A loop cysteine is the most distinctive residue of this site, with leucines from nearby helices and a short strand completing the surface. The target is a 4Fe-4S dicluster domain-containing protein from Candidatus Fraserbacteria bacterium, and the binder is a nanobody.

Target: MERYPQGDWALVLESHRCKGCELCVESCPRQVLALNERDKVVIVKLEDCIFCGLCELRCPDFAIWLEKPVVLAEVAR

Starting nanobody: QVQLQESGGGLVQAGGSLRLSCAASGQTISEYNMGWFRQAPGKEREFVALIHSIYGPTYYADSVQGRFTISRDNAETTVYLQMNSLKPEDTAVYYCAAWRLDPEYGGVDEAYWGQGTQVTVSS

Backbone model:
Amino acid sequence: MERYPQGDWALVLESHRCKGCELCVESCPRQVLALNERDKVVIVKLEDCIFCGLCELRCPDFAIWLEKPVVLAEVAR
Amino acid sequence: QVQLQESGGGLVQAGGSLRLSCAASGQTISEYNMGWFRQAPGKEREFVALIHSIYGPTYYADSVQGRFTISRDNAETTVYLQMNSLKPEDTAVYYCAAWRLDPEYGGVDEAYWGQGTQVTVSS
């Protein structure tokens, strides 16, 4: 499991679940995602992510999703 | 529980225009992202356009950029897709979707789909 935080959100990958269907790559409105040479989803342009959640919505294998970094928010208390 | 109903599909000549509507009922969807997807025969359902929450920015698939416009009626929970300069490759069943993210933990916590409306573009 790999977490990629940006701003108030994080994009999370669980590569071993990915079956290479490309639904998340094709749906991303900012072209943040691609498949690598093993047909696993990778992040290629995190800075363009708008955190819309389409990749999570479209992934049938739960290989990609969004989180809020709750730990960082909790520390500020 | 949100129910989505698409309308406005039909047969149109290449170069023509069509406006799809997606009416939401059940509960208020003002906090939802709304979008349009399409599925041509023998293909996967593909992203077309989204509008990020109420009054938020709009985003489009490259294949429709500059030709399609998504919009939302603030007085009612209706989303529109204005389709201009239509091409035969735009032929598909068009689906409306509504989804939202959990504001505390993240992730998609609710998602709804319409039944689809057929758009056919003849040459």

Every structure and effect described here is a computational prediction judged at the interface, and none is measured. Residues are numbered sequentially along each chain, without an antibody numbering scheme.

The cysteine is the target's C52. At the start, the nanobody's N33 and W99 hydrogen-bond to its backbone, while the nanobody's F37, F47, L50 and W99 gather around the target's L54. Farther along, CDR3 pairs backbone to backbone with the target's L66 and K68. Each trial makes one mutation in the template, meaning the best design so far, and is compared with it.

The first trial, H52M in CDR2, is expected to help. Both histidine and methionine rest against the target's C52, so the gain comes without a new partner. A flexible, nonpolar side chain probably suits the cysteine better than a polar ring. M52 goes into the template.

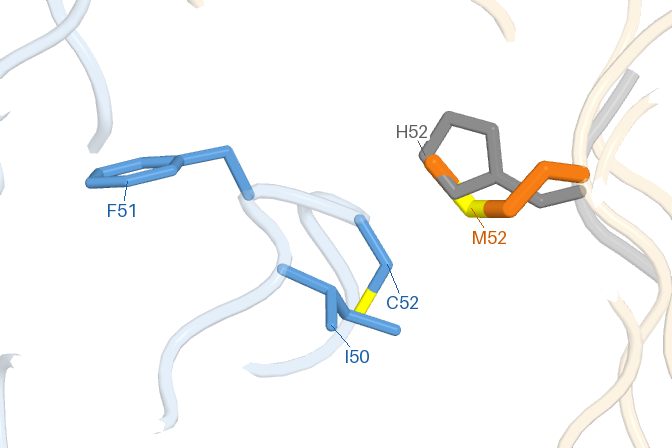
H52M beside the target's I50, F51 and C52, with the old side chain in gray, the new one in orange and target residues in blue. Dashes in these pictures mark polar contacts in a single prediction; a bond that most other predictions lack is treated as absent in the text.

G107A in CDR3 is predicted to be neutral. Glycine makes a backbone hydrogen bond with the target's L66, whereas alanine only grazes L66 and E56. The contacts don't explain why losing that bond costs nothing apparent. The template keeps glycine.

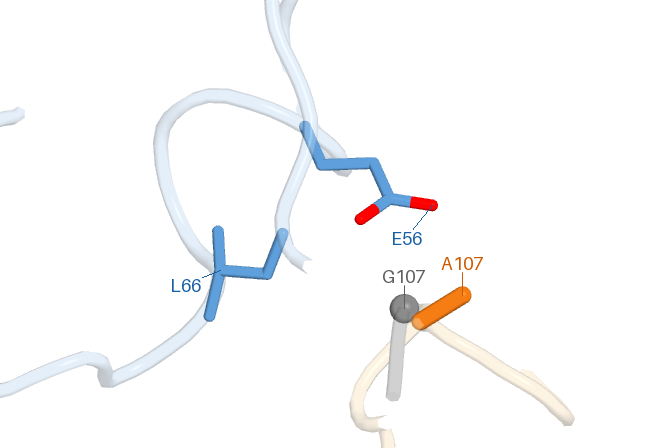
G107A with the target's E56 and L66.

Next door, V108H ranks lower. Valine lies against the target's G53 and E56 and hydrogen-bonds to E56 through its backbone. Histidine keeps only the packing on E56. The nanobody's A111 picks up the target's L57, but its Y105 loses the backbone bond to K68, which suggests that the ring unsettles this stretch of CDR3.

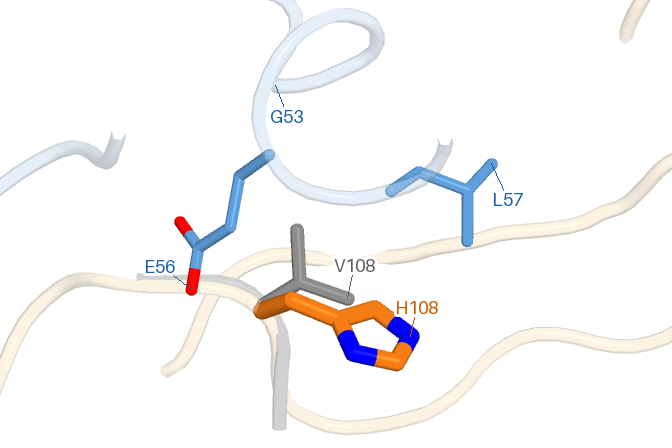
V108H with the target's G53, E56 and L57.

L50R in CDR2 is predicted to be strongly deleterious. The leucine sits against the target's P29, C52 and L54, a nonpolar patch with little to offer a long, charged side chain. That mismatch is an inference, because the arginine variant has no reliable docked structure to inspect.

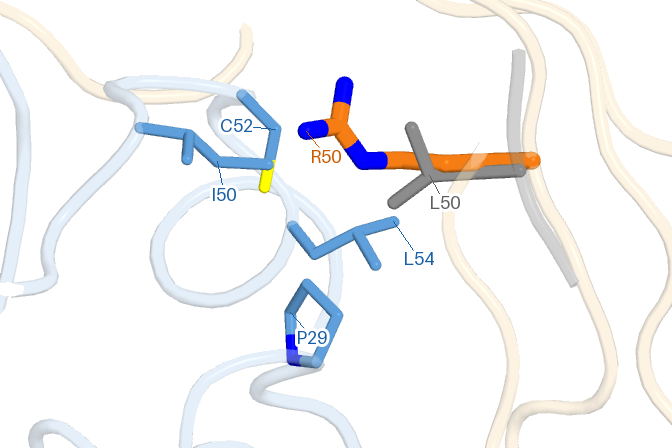
L50R laid onto the earlier design's pose, near the target's P29, I50, C52 and L54.

With M52L, the design ranks about level with the template. Leucine takes over methionine's contact with the target's C52, so nonpolar bulk seems to matter more here than the sulfur. Methionine stays.

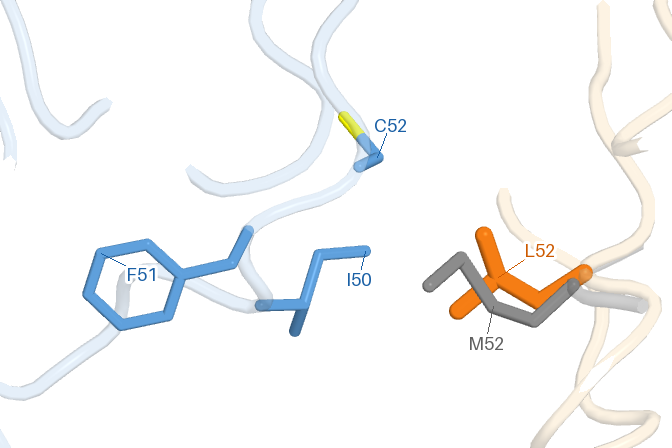
M52L beside the target's I50, F51 and C52.

L50E is expected to hurt badly. The model cannot place this variant with confidence, so nothing can be said about what replaces leucine's contacts with the target's P29, C52 and L54. Both charges now fare poorly, consistent with the cost of taking a charged group out of water and putting it against a nonpolar surface.

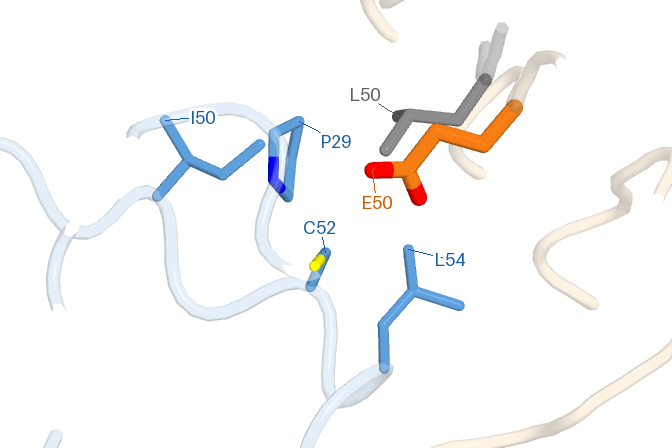
L50E with the target's P29, I50, C52 and L54.

The L50G variant is predicted to bind more weakly. Glycine makes no lasting contact with the patch that leucine covers, and the interface shifts around it. The nanobody's Y59 trades the target's R30 for C52, and its D62 gains a hydrogen bond to Q31, while its V108 and W113 lose G53 and L57, respectively. Leaving this space empty appears costly, though less so than putting a charge in it.

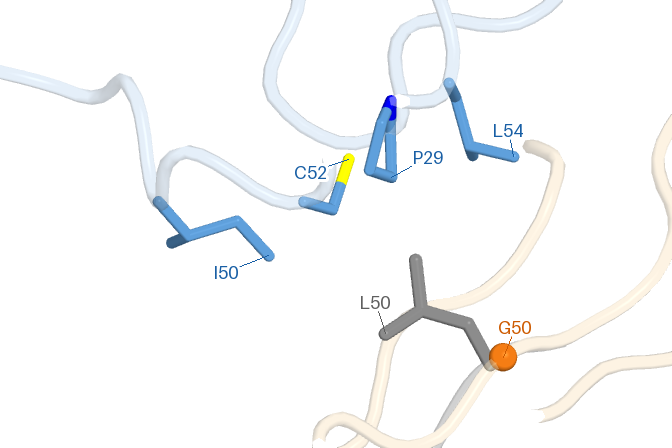
L50G with the target's P29, I50, C52 and L54.

Y105W in CDR3 makes no clear difference to the score. Tyrosine and tryptophan form the same backbone hydrogen bond with the target's K68. A main-chain interaction can be indifferent to which aromatic ring is attached, and that seems to be the case here. Tyrosine is retained.

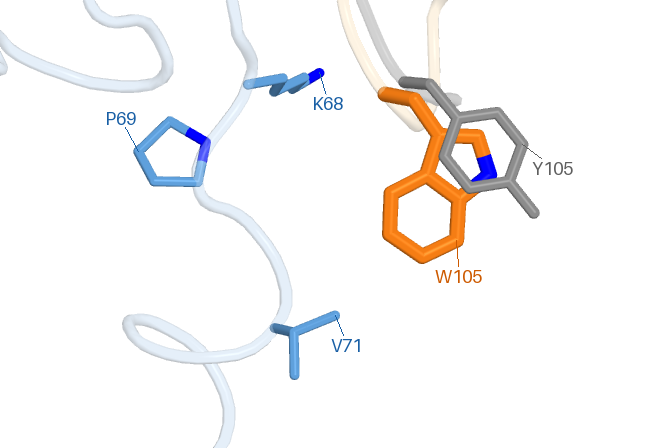
Y105W near the target's K68, P69 and V71.

L50Y is far inferior by the score, and no trustworthy pose emerges. Tyrosine is uncharged, so charge cannot be the whole story at this position. Its rigid ring and hydroxyl may simply not fit where leucine meets the target's P29, C52 and L54. Taken together, the variants point to a medium-sized nonpolar side chain.

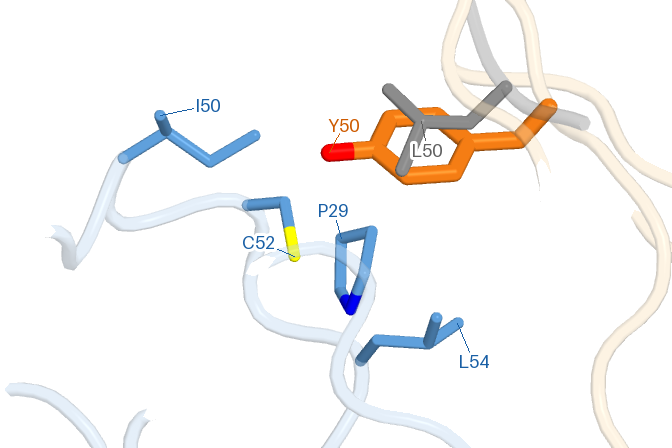
L50Y with the target's P29, I50, C52 and L54.

In CDR1, N33Y ranks below the template. Asparagine hydrogen-bonds to the backbone of the target's C52. Tyrosine merely leans on that residue, and the nanobody's M52 loses its own contact with it. The ring apparently gives up a well-placed polar interaction and crowds a neighbor as well.

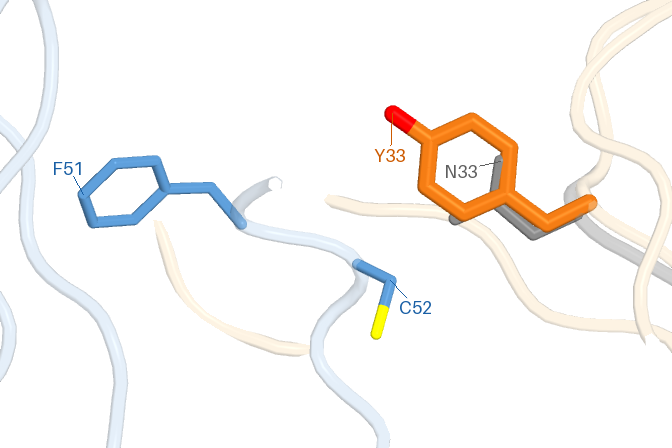
N33Y beside the target's F51 and C52.

N33M is predicted to bind much more weakly. The pose is too uncertain to read, but methionine's side chain cannot reproduce asparagine's hydrogen bond to the target's C52. Both replacements are consistent with that bond mattering: the cysteine has a nonpolar side chain, but its backbone is still polar.

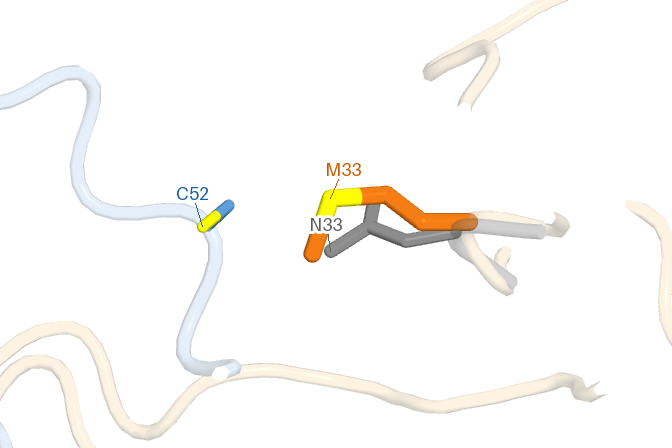
N33M laid onto the earlier design's pose, next to the target's C52.

The predicted effect of L101M in CDR3 is neutral. Methionine keeps leucine's contacts with the target's W9 and L66 and adds G53, while the nanobody's V108 comes into contact with L57. Extra contacts do not automatically improve a design, and the template keeps leucine.

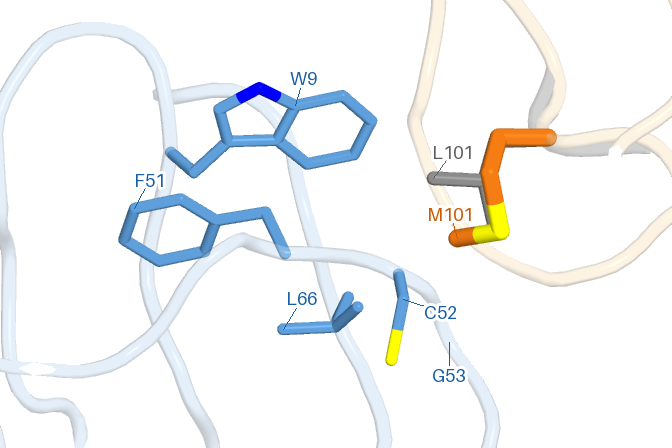
L101M among the target's W9, F51, C52, G53 and L66.

V108I is predicted to be beneficial. Isoleucine preserves valine's packing and backbone hydrogen bond with the target's E56, and it touches L57 in place of G53. The additional methyl group plausibly fills out the fit against the helix while keeping valine's branched shape. Although the nanobody's L50 loses its contact with the target's P29, the balance is favorable and I108 joins the template.

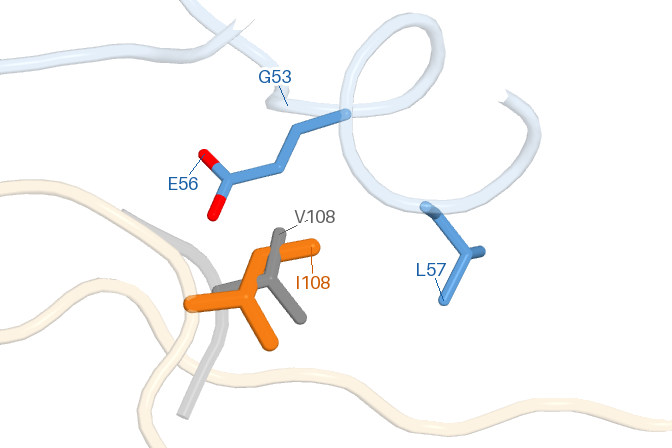
V108I against the target's G53, E56 and L57.

M52N ranks far lower. Methionine sits against the target's C52, but the shorter, polar asparagine hardly reaches it or the target's I50. With methionine and leucine level, and histidine and asparagine each falling short of methionine, this position appears to favor a nonpolar side chain with enough reach.

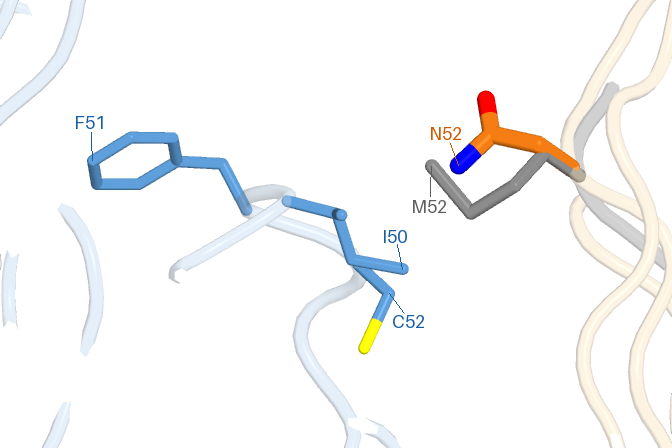
M52N beside the target's I50, F51 and C52.

Y59L in CDR2 is expected to hurt. Leucine touches the same target residues as tyrosine, P29, R30 and I50, and the nanobody's M52 even gains a contact with I50. The list of partners therefore doesn't account for the drop. One possibility is that a broad aromatic face covers the proline and arginine better than leucine can.

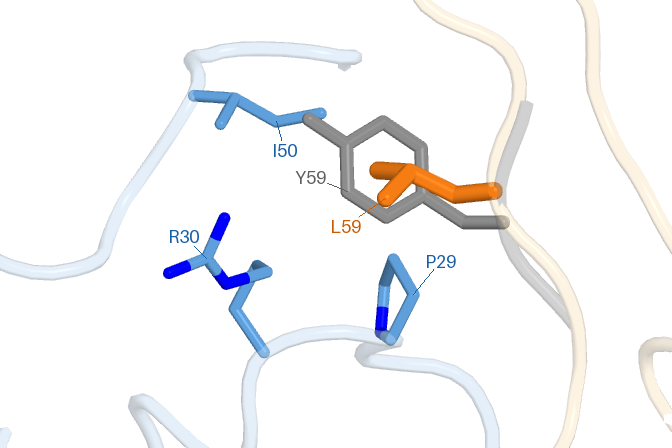
Y59L against the target's P29, R30 and I50.

The G107W variant is predicted to bind much more tightly. Tryptophan keeps glycine's backbone hydrogen bond with the target's L66 and adds packing against E67. Glutamate has a nonpolar stretch below its charged tip, which a large ring can cover. Since alanine is neutral here, the gain probably comes from that reach rather than from merely replacing a flexible glycine. W107 is carried forward.

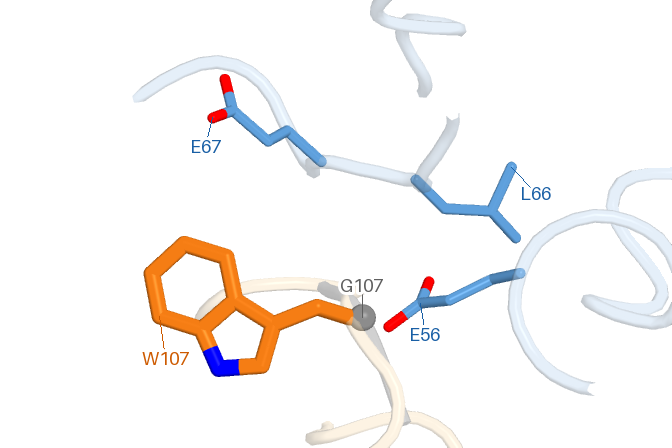
G107W with the target's E56, L66 and E67.

E104Y in CDR3 ranks about the same as the template. Glutamate only brushes the target's K68, whereas tyrosine lies against V70 and hydrogen-bonds to E74, and the nanobody's Y105 gains V71. These contacts are with the target's C-terminal tail, which may be too mobile to reward them. The mutation is not kept.

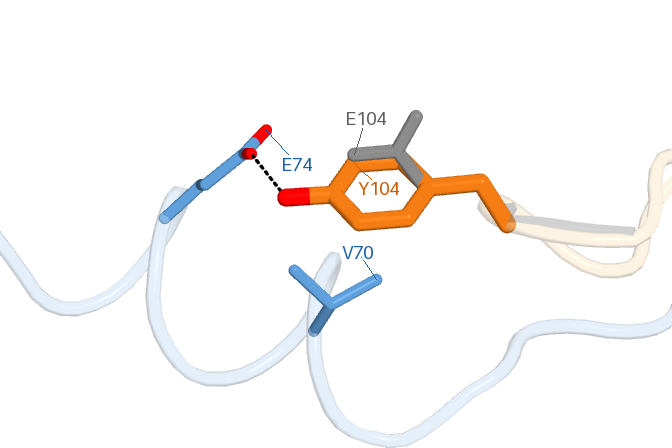
E104Y with the target's V70 and E74.

I54S in CDR2 is expected neither to help nor to hurt. Neither side chain has a consistent contact with the target, which fits the outcome. Elsewhere, the nanobody's R45 is no longer close to the like charge of the target's R58, but this brings no evident gain. Isoleucine stays.

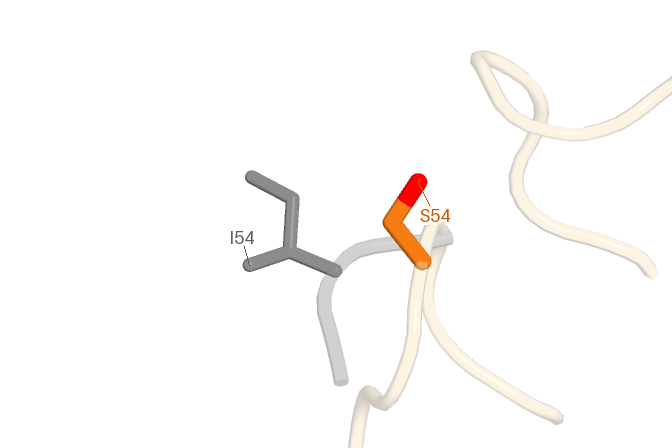
I54S, with no target residue close enough to be drawn.

I108V, which restores the original residue, is inferior by the score. Valine holds on to the target's E56 through both backbone and packing, but loses L57. The nanobody's F37 also loses L57, while its L50 gains the target's L54. The preference for isoleucine thus holds with W107 present, and I108 remains.

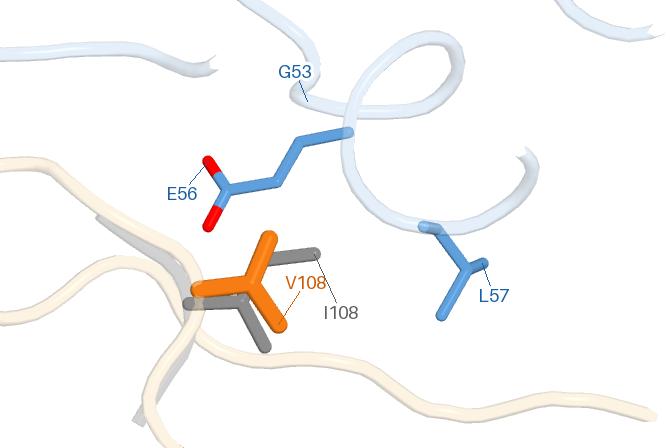
I108V against the target's G53, E56 and L57.

The best design overall combines H52M, G107W and V108I. It ranks far above the starting nanobody, and its interface is predicted with confidence.

Final nanobody: QVQLQESGGGLVQAGGSLRLSCAASGQTISEYNMGWFRQAPGKEREFVALIMSIYGPTYYADSVQGRFTISRDNAETTVYLQMNSLKPEDTAVYYCAAWRLDPEYGWIDEAYWGQGTQVTVSS

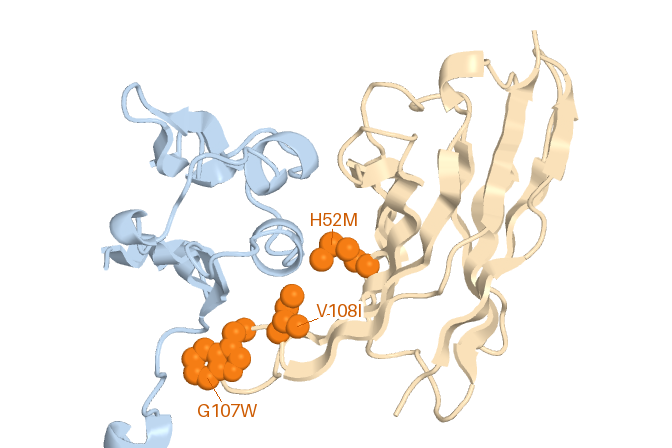
The final complex, with the target in pale blue, the nanobody in pale orange and the side chains that differ from the start as orange spheres.

Around the target's C52, the predictions favor a binder that serves both backbone and side chain. That means asparagine at nanobody position 33 for the hydrogen bond, leucine at 50, and methionine or leucine at 52. Tyrosine is preferred over leucine at 59, facing the target's P29, R30 and I50. The nanobody's F37, F47, W99 and W113 cover the target's L54 and L57 between them, and W99 also bonds to the C52 backbone, though no trial tests these four.

Along CDR3, the predictions favor backbone hydrogen bonds to the target's E56, L66 and K68, supported by well-fitted side chains. Tryptophan at nanobody position 107, against the target's E67, gives the largest gain, and isoleucine at 108 reaches L57. Nanobody positions 54, 101, 104 and 105 tolerate the mutations tried without benefiting. The changes to avoid are a charge, tyrosine or glycine at 50, tyrosine or methionine in place of the asparagine at 33, a polar side chain at 52, and histidine at 108.